The target was 8-oxo-dGTP diphosphatase: MKKKIDVVAAIIKKDDKYFCARRPLGKSAGGKWEFPGGKVDPGETREQALVREIEEEFESKIKVNDYIITTRQELEDRVLELHSYTCELISGDLVLKEHMDSKWLTRDELKSLDWATLDIEVIEKIVENNI

The starting minibinder was: SGDPYESEEYQPEDDEELAELIRALREGELTEYERRLSQRNLVELQEKIARHRAREAASGGAQ

A model of the two together, with the target as the first chain:
């Protein structure tokens, strides 16, 4: 059985828009869009991982709100399980540290981006359920 | 932070990512930030590939 990796994503909402980040060139799925986040470290809760990842990647603070969905992608040597949560930006300017680009998009604009595989179902859930 | 798409082990796709990254640095219209980020990722990716090649040579790359 392949190793399961728990991953979290922050759906940061502000003024009816969603914060989207573009994966950097030179990394897997480079240039594709994602909701920011990362792996859950040993001993962390999902909320703790989200807060830590956003601080590291964007020098910003978030409040984690509601669970949305868990999406899955099987890779050659592991299975990724992405747990996505709505979040609120509390402070900071979401300064890019690791991502190549970012955009604030309305719900109707989300499907215009070239999303990474794990995020495709998250987008569908957001649109279908008016999240 | 851990990038869940990244593997610590070499993947065949790493060579394609390297080629695309070199092309972007040579030919792309990158901002100063984008260039610095891409150059950092280039070093990291080259090191990953180099470690793989060294392991192949050391562990019996006689094929």

Nothing was tested at the bench; all structures and effects on binding were predicted by a model.

According to the prediction, the first trial, p.Gly2Ser, p.Glu17Asp and p.Ser38Thr, left the binder about equally good at holding the target. Ser2 added a side-chain hydrogen bond to target Glu53, but binder Asn41 lost its bond to target Leu25, perhaps offsetting the gain. The starting sequence remained the working design.

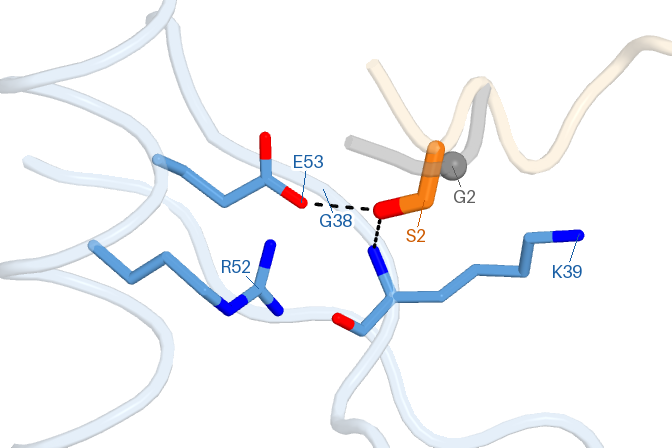
The p.Gly2Ser site, old residue gray and new orange, with target Lys39 and Glu53 in blue. The close-ups each come from a single predicted structure, whose polar contacts are dashed; some don't hold up in repeat predictions, and the text doesn't count them.

The p.Glu17Asp, p.Leu21Ala and p.Glu34Gln variant was expected to bind more tightly, and became the working design. In the first helix, Asp17 rested against target Ser28 instead of Lys27, and Ala21 still touched target Leu25. In the second, Gln34 added a hydrogen bond to the backbone of target Met100. An amide can donate where a carboxylate cannot, which may have helped, although no substitution was tested alone.

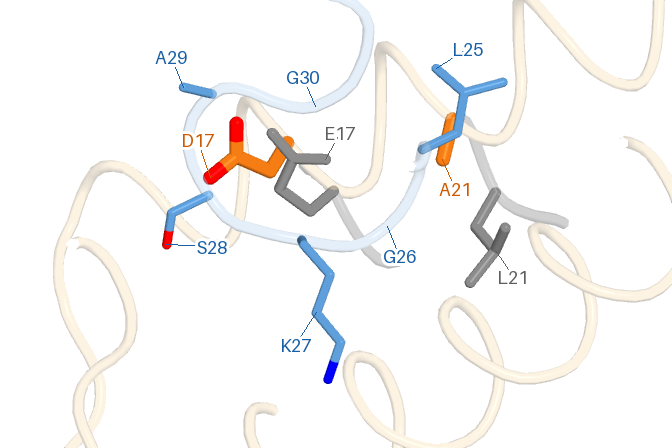
The p.Glu17Asp and p.Leu21Ala substitutions beside target Leu25 through Gly30.

The p.Asp3Glu and p.Asn41Lys form was predicted to grip far less tightly, and could not be placed reliably. Binder Asp3 had formed a salt bridge with target Arg23, and binder Asn41 had bonded to the backbone of target Leu25. Longer side chains may have fitted either site poorly.

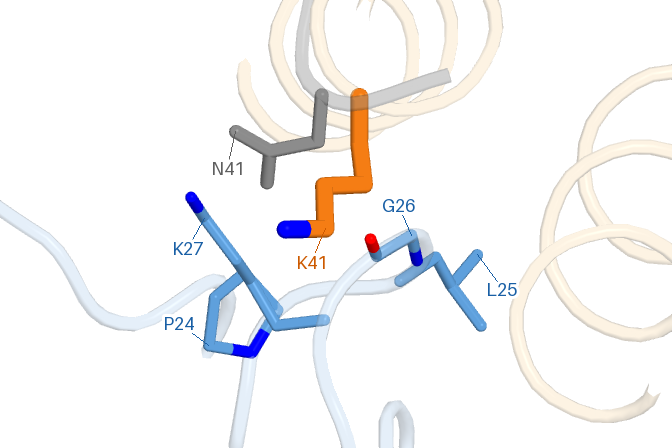
The p.Asn41Lys substitution overlaid on the earlier pose, near target Pro24 through Lys27.

Against the working design, p.Gly2Ser and p.Glu29Lys raised predicted affinity, and both were carried forward. Gly2 had bonded to target Lys39 through backbone alone; Ser2 engaged both Lys39 and Glu53. Loop position 29 made no lasting contact before or after. The new hydroxyl offered a plausible explanation, though it had brought no net gain with different partners in the first trial.

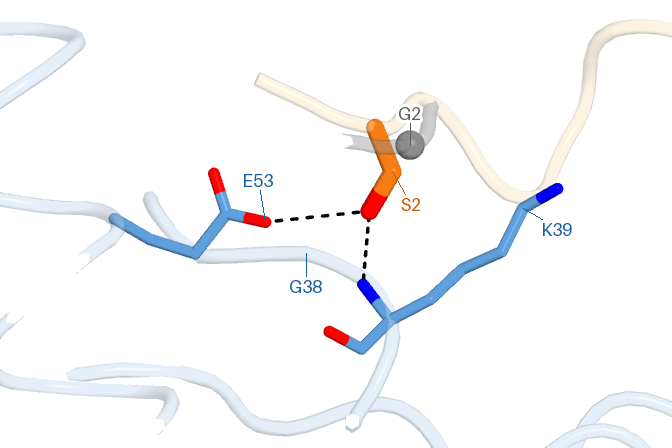
The p.Gly2Ser substitution beside target Gly38, Lys39 and Glu53.

In the model, p.Tyr5Trp, p.Glu6Gln and p.Leu30Met made the binder far worse at holding the target, leaving its position uncertain. Tyr5 had nestled against target Arg23, Leu80 and Leu118, while Glu6 had hydrogen-bonded to target Ser28. A larger ring or a lost charge could have unsettled this N-terminal loop.

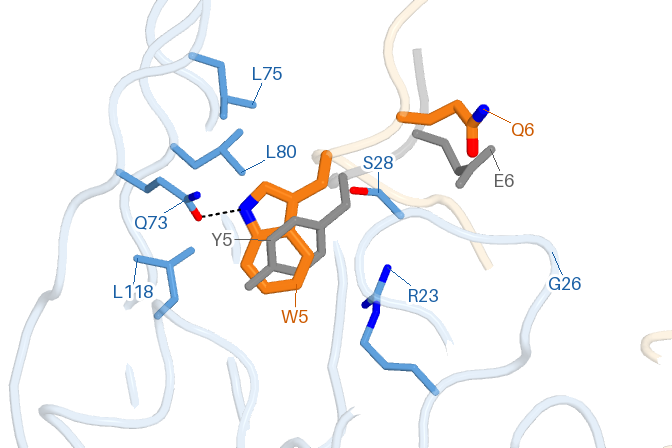
The p.Tyr5Trp and p.Glu6Gln substitutions with target Arg23, Ser28 and Leu80.

The p.Ser1Ala, p.Glu6Phe and p.Asp14Ser variant was expected to bind much less tightly, and gave no dependable structure. Ser1 had hydrogen-bonded to target Glu53, Glu57 and Glu98. Alanine and phenylalanine lack the polar side chains that binder positions 1 and 6 had used, a likely cost.

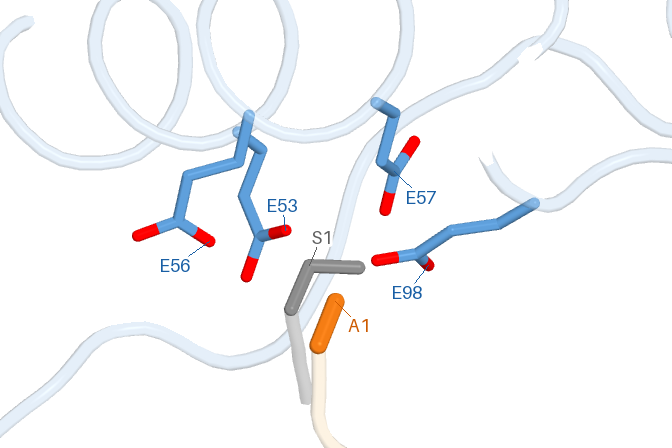
The p.Ser1Ala substitution among target Glu53, Glu56, Glu57 and Glu98.

The p.Ser2Asn and p.Tyr33Leu form had a far weaker modelled grip and no clear placement. It replaced both the small hydroxyl beside target Glu53 and the second-helix tyrosine, which had lain against target Leu96 and Met100 and bonded to the His99 backbone. Either loss could have mattered.

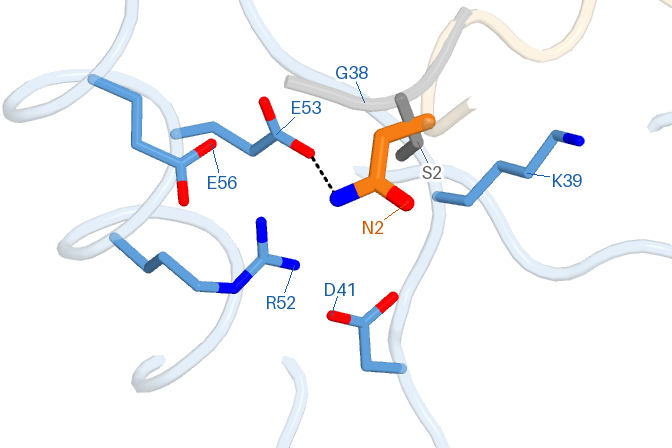
The p.Ser2Asn substitution near target Lys39 and Glu53.

Relative to the working design, p.Tyr33Leu and p.Gln34Ile sharply lowered predicted affinity. No trustworthy arrangement emerged, but neither hydrocarbon side chain could have reproduced the hydrogen bonds to the target backbone at His99 and Met100.

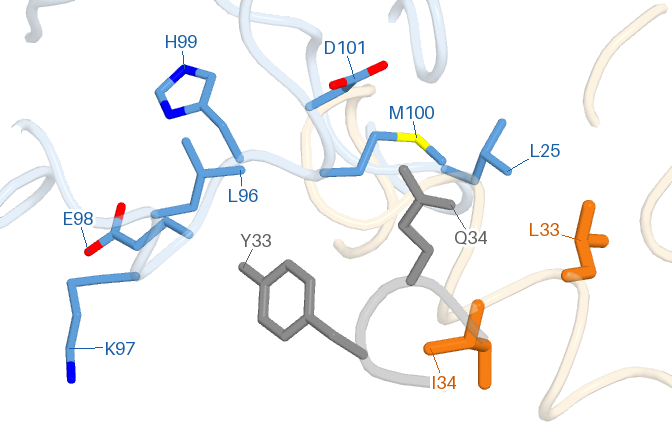
The p.Tyr33Leu and p.Gln34Ile substitutions overlaid on the earlier pose, near target Leu96, His99 and Met100.

By prediction, p.Ser1Asn, p.Asp14Ile and p.Ser38Phe made the binder much worse at holding the target. Asn1 exchanged serine's contacts with the target glutamates for a backbone bond to target Lys39. Phe38 reached across target Leu25 to Gly26, but that extra packing apparently did not compensate.

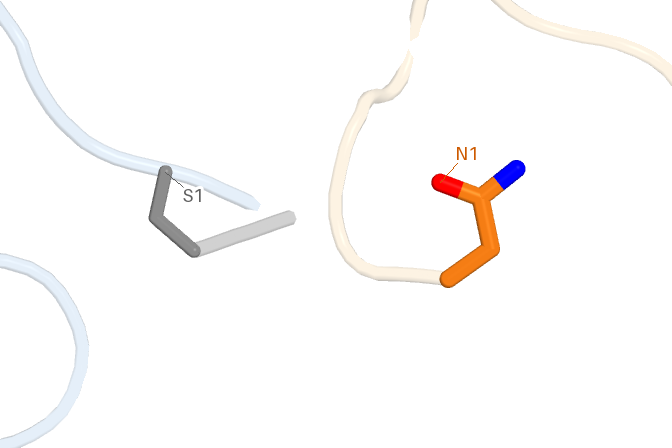
The p.Ser1Asn site, with the old binder superimposed on the new pose.

The p.Ala24Arg and p.Asn41Leu variant was expected to bind about as well as the working design, and was not adopted. Leu41 gave up the bond to target Leu25 but gained packing against target Pro24. Binder Arg24 touched Leu25 while approaching the like-charged target Arg22, and binder Glu44 lost its salt bridge to target Lys27. Gains and losses seemed to balance.

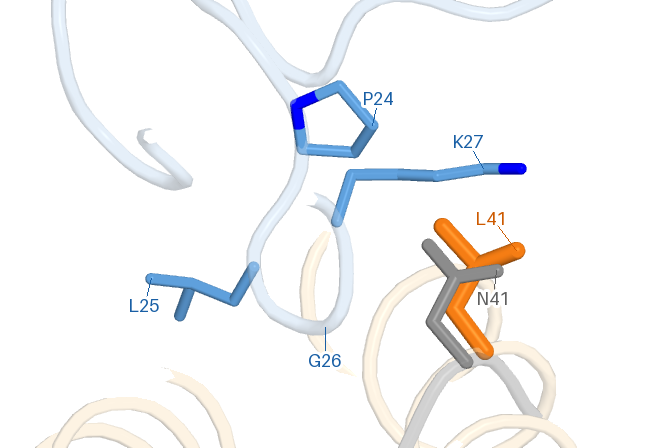
The p.Asn41Leu substitution beside target Pro24 through Lys27.

The p.Tyr33His and p.Gln34Arg form was computed to grip far less tightly, with no settled binding position. Histidine shortened the ring that had reached target His99, while arginine put a long, charged chain where an amide had met target Met100. This trial could not separate their effects.

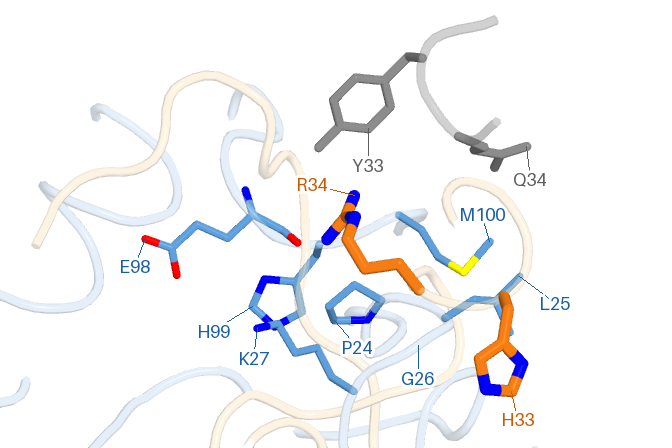
The p.Tyr33His and p.Gln34Arg substitutions overlaid on the earlier pose, near target Glu98, His99 and Met100.

With the working design as baseline, p.Gln34Trp and p.Ser38Asn greatly lowered modelled affinity. Trp34 covered target Leu96, His99 and Met100 without glutamine's hydrogen bond, and binder Tyr33 lost those same partners. The bulky indole probably displaced its neighbour, outweighing a new bond from Asn38 to target Leu25.

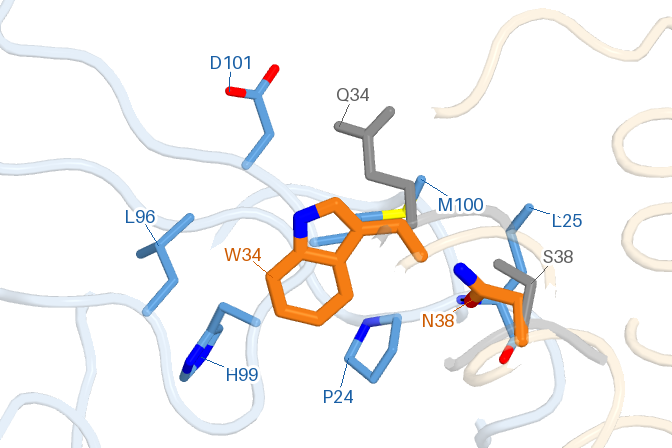
The p.Gln34Trp and p.Ser38Asn substitutions with target Leu25, Leu96 and Met100.

According to the prediction, p.Gln34Glu and p.Glu44Leu left the binder far worse at holding the target. Glu34 no longer held target Met100, and uncharged Leu44 could not pair with target Lys27. Binder Tyr33 also lost its packing, suggesting that the second helix had loosened at both sites.

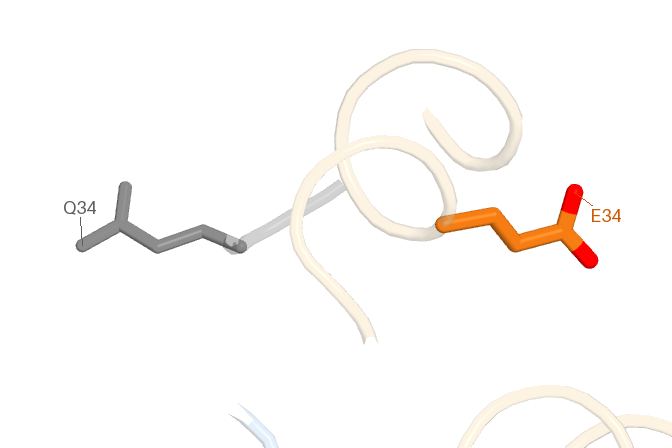
The p.Gln34Glu site, with the old binder superimposed on the new pose.

The p.Ser7Tyr and p.Leu37Thr variant was expected to bind much more weakly. Tyr7 gained contacts along target Glu76 through Arg78, but Thr37 only grazed the target where leucine had pressed against its Pro24 and Met100. Losing that hydrophobic support may have hurt, as may binder Ser1's withdrawal from target Glu56 and Glu57.

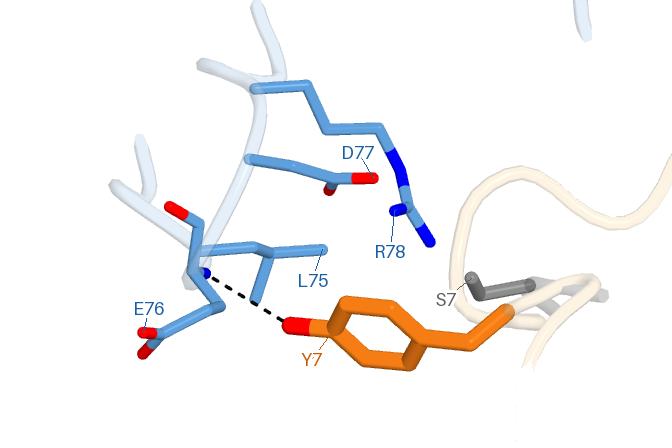
The p.Ser7Tyr substitution beside target Leu75 through Arg78.

The p.Gln11Arg and p.Glu20Met form was predicted to grip far less tightly, and its placement was unreliable. Gln11 had merely brushed target Glu76 and Asp77, as Glu20 had target Leu25, so the contacts did not explain the decline.

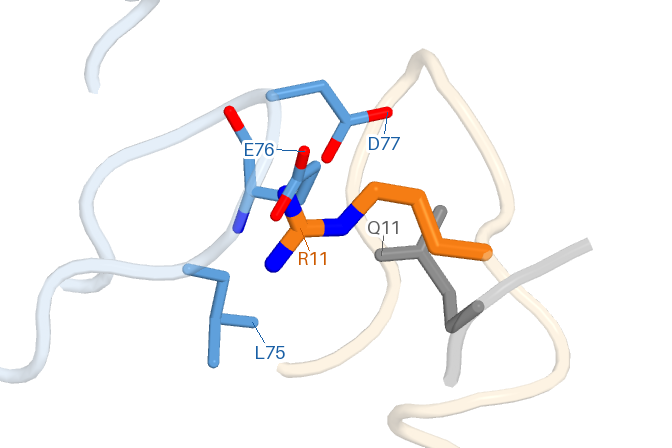
The p.Gln11Arg substitution overlaid on the earlier pose, near target Leu75, Glu76 and Asp77.

Compared with the working design, p.Gln34Asn and p.Ser38Thr raised computed affinity, and both were kept. Asn34 preserved the packing and backbone bond at target Met100 with a shorter amide, while Thr38 scarcely reached target Leu25. Binder Ser2 gained a backbone bond to target Lys39, and binder Glu20 settled against Leu25. The less flexible amide might have helped, but its contribution was not isolated.

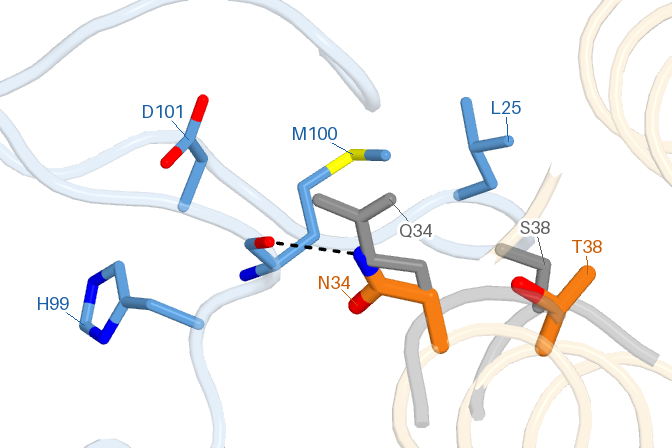
The p.Gln34Asn and p.Ser38Thr substitutions with target Leu25 and Met100.

In the model, p.Asp17Ile and p.Tyr33His made the binder neither clearly better nor worse at holding the target, so the working design stood. Ile17 lay along target Gly26 through Ser28, and His33 kept tyrosine's contacts with target Leu96 and His99. Another polar ring thus seemed acceptable, casting suspicion on arginine in the earlier p.Tyr33His and p.Gln34Arg pairing.

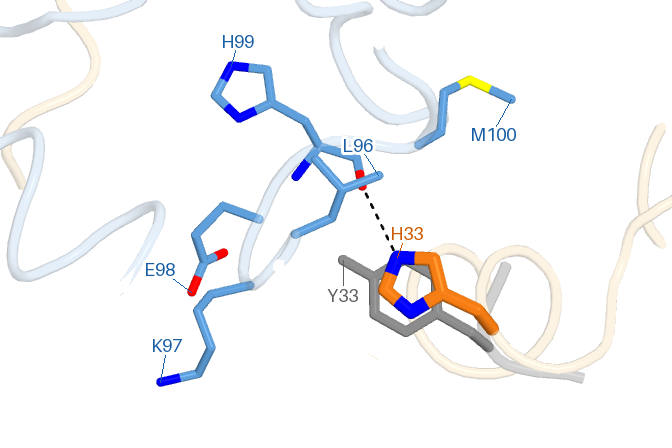
The p.Tyr33His substitution beside target Leu96 through Met100.

The p.Asn41Lys and p.Glu44Tyr variant was expected to bind far less tightly, and yielded no credible complex. It removed the acidic partner of target Lys27 and put a positive charge nearby, plausibly turning attraction into repulsion.

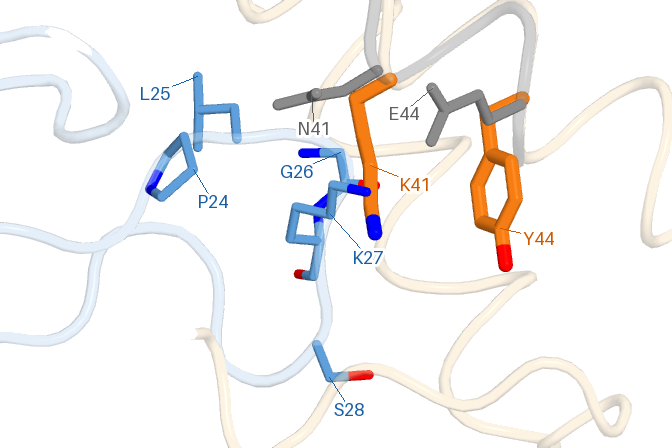
The p.Asn41Lys and p.Glu44Tyr substitutions overlaid on the earlier pose, near target Pro24 through Ser28.

The p.Asp3Gln, p.Ser7Tyr and p.Tyr33Glu form had a much weaker predicted grip. Neutral Gln3 lost the salt bridge to target Arg23, and Glu33 kept none of the ring's contacts. New packing by Tyr7 and a salt bridge from binder Glu9, both involving target Arg78, apparently could not replace them.

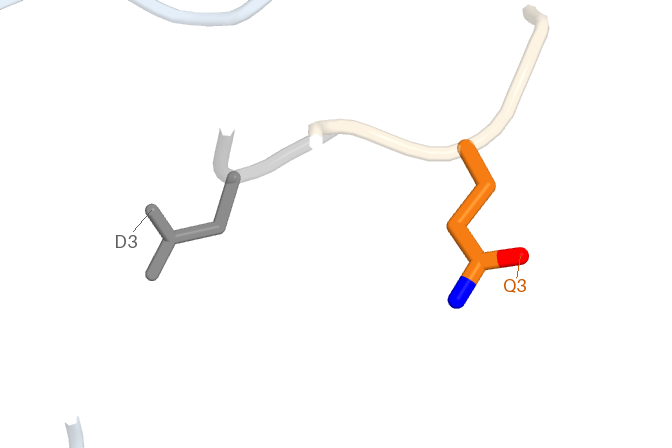
The p.Asp3Gln site, with the old binder superimposed on the new pose.

The best design overall carried p.Gly2Ser, p.Glu17Asp, p.Leu21Ala, p.Glu29Lys, p.Glu34Asn and p.Ser38Thr. It was predicted to bind far better than the starting design, with a confidently modelled interface.

Its sequence was: SSDPYESEEYQPEDDEDLAEAIRALREGKLTEYNRRLTQRNLVELQEKIARHRAREAASGGAQ

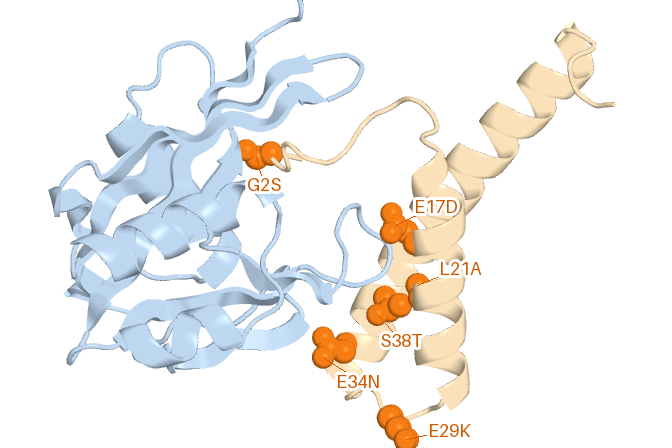
The final complex, with the target pale blue, the binder pale orange and side chains changed from the start as orange spheres.

The predictions favored a binder that held this target through its N-terminal loop and second helix. In the loop, that meant a small hydroxyl at position 2 for target Lys39 and Glu53, aspartate at 3 for target Arg23, proline and tyrosine at 4 and 5 against target Leu80, and glutamate at 6 for target Ser28. In the helix, it meant a polar aromatic ring at 33 for target Leu96 and His99, a neutral amide at 34 for target Met100, leucine at 37 against target Pro24, and an acid at 44 facing target Lys27. Position 41 accepted asparagine or leucine.

Because substitutions came in groups, the cautions remained inferences. The predictions favored avoiding lysine at binder position 41, leucine or glutamate at 33, and bulky hydrophobic or charged residues at 34, and they did not reward trading the loop's established polar contacts for extra packing elsewhere.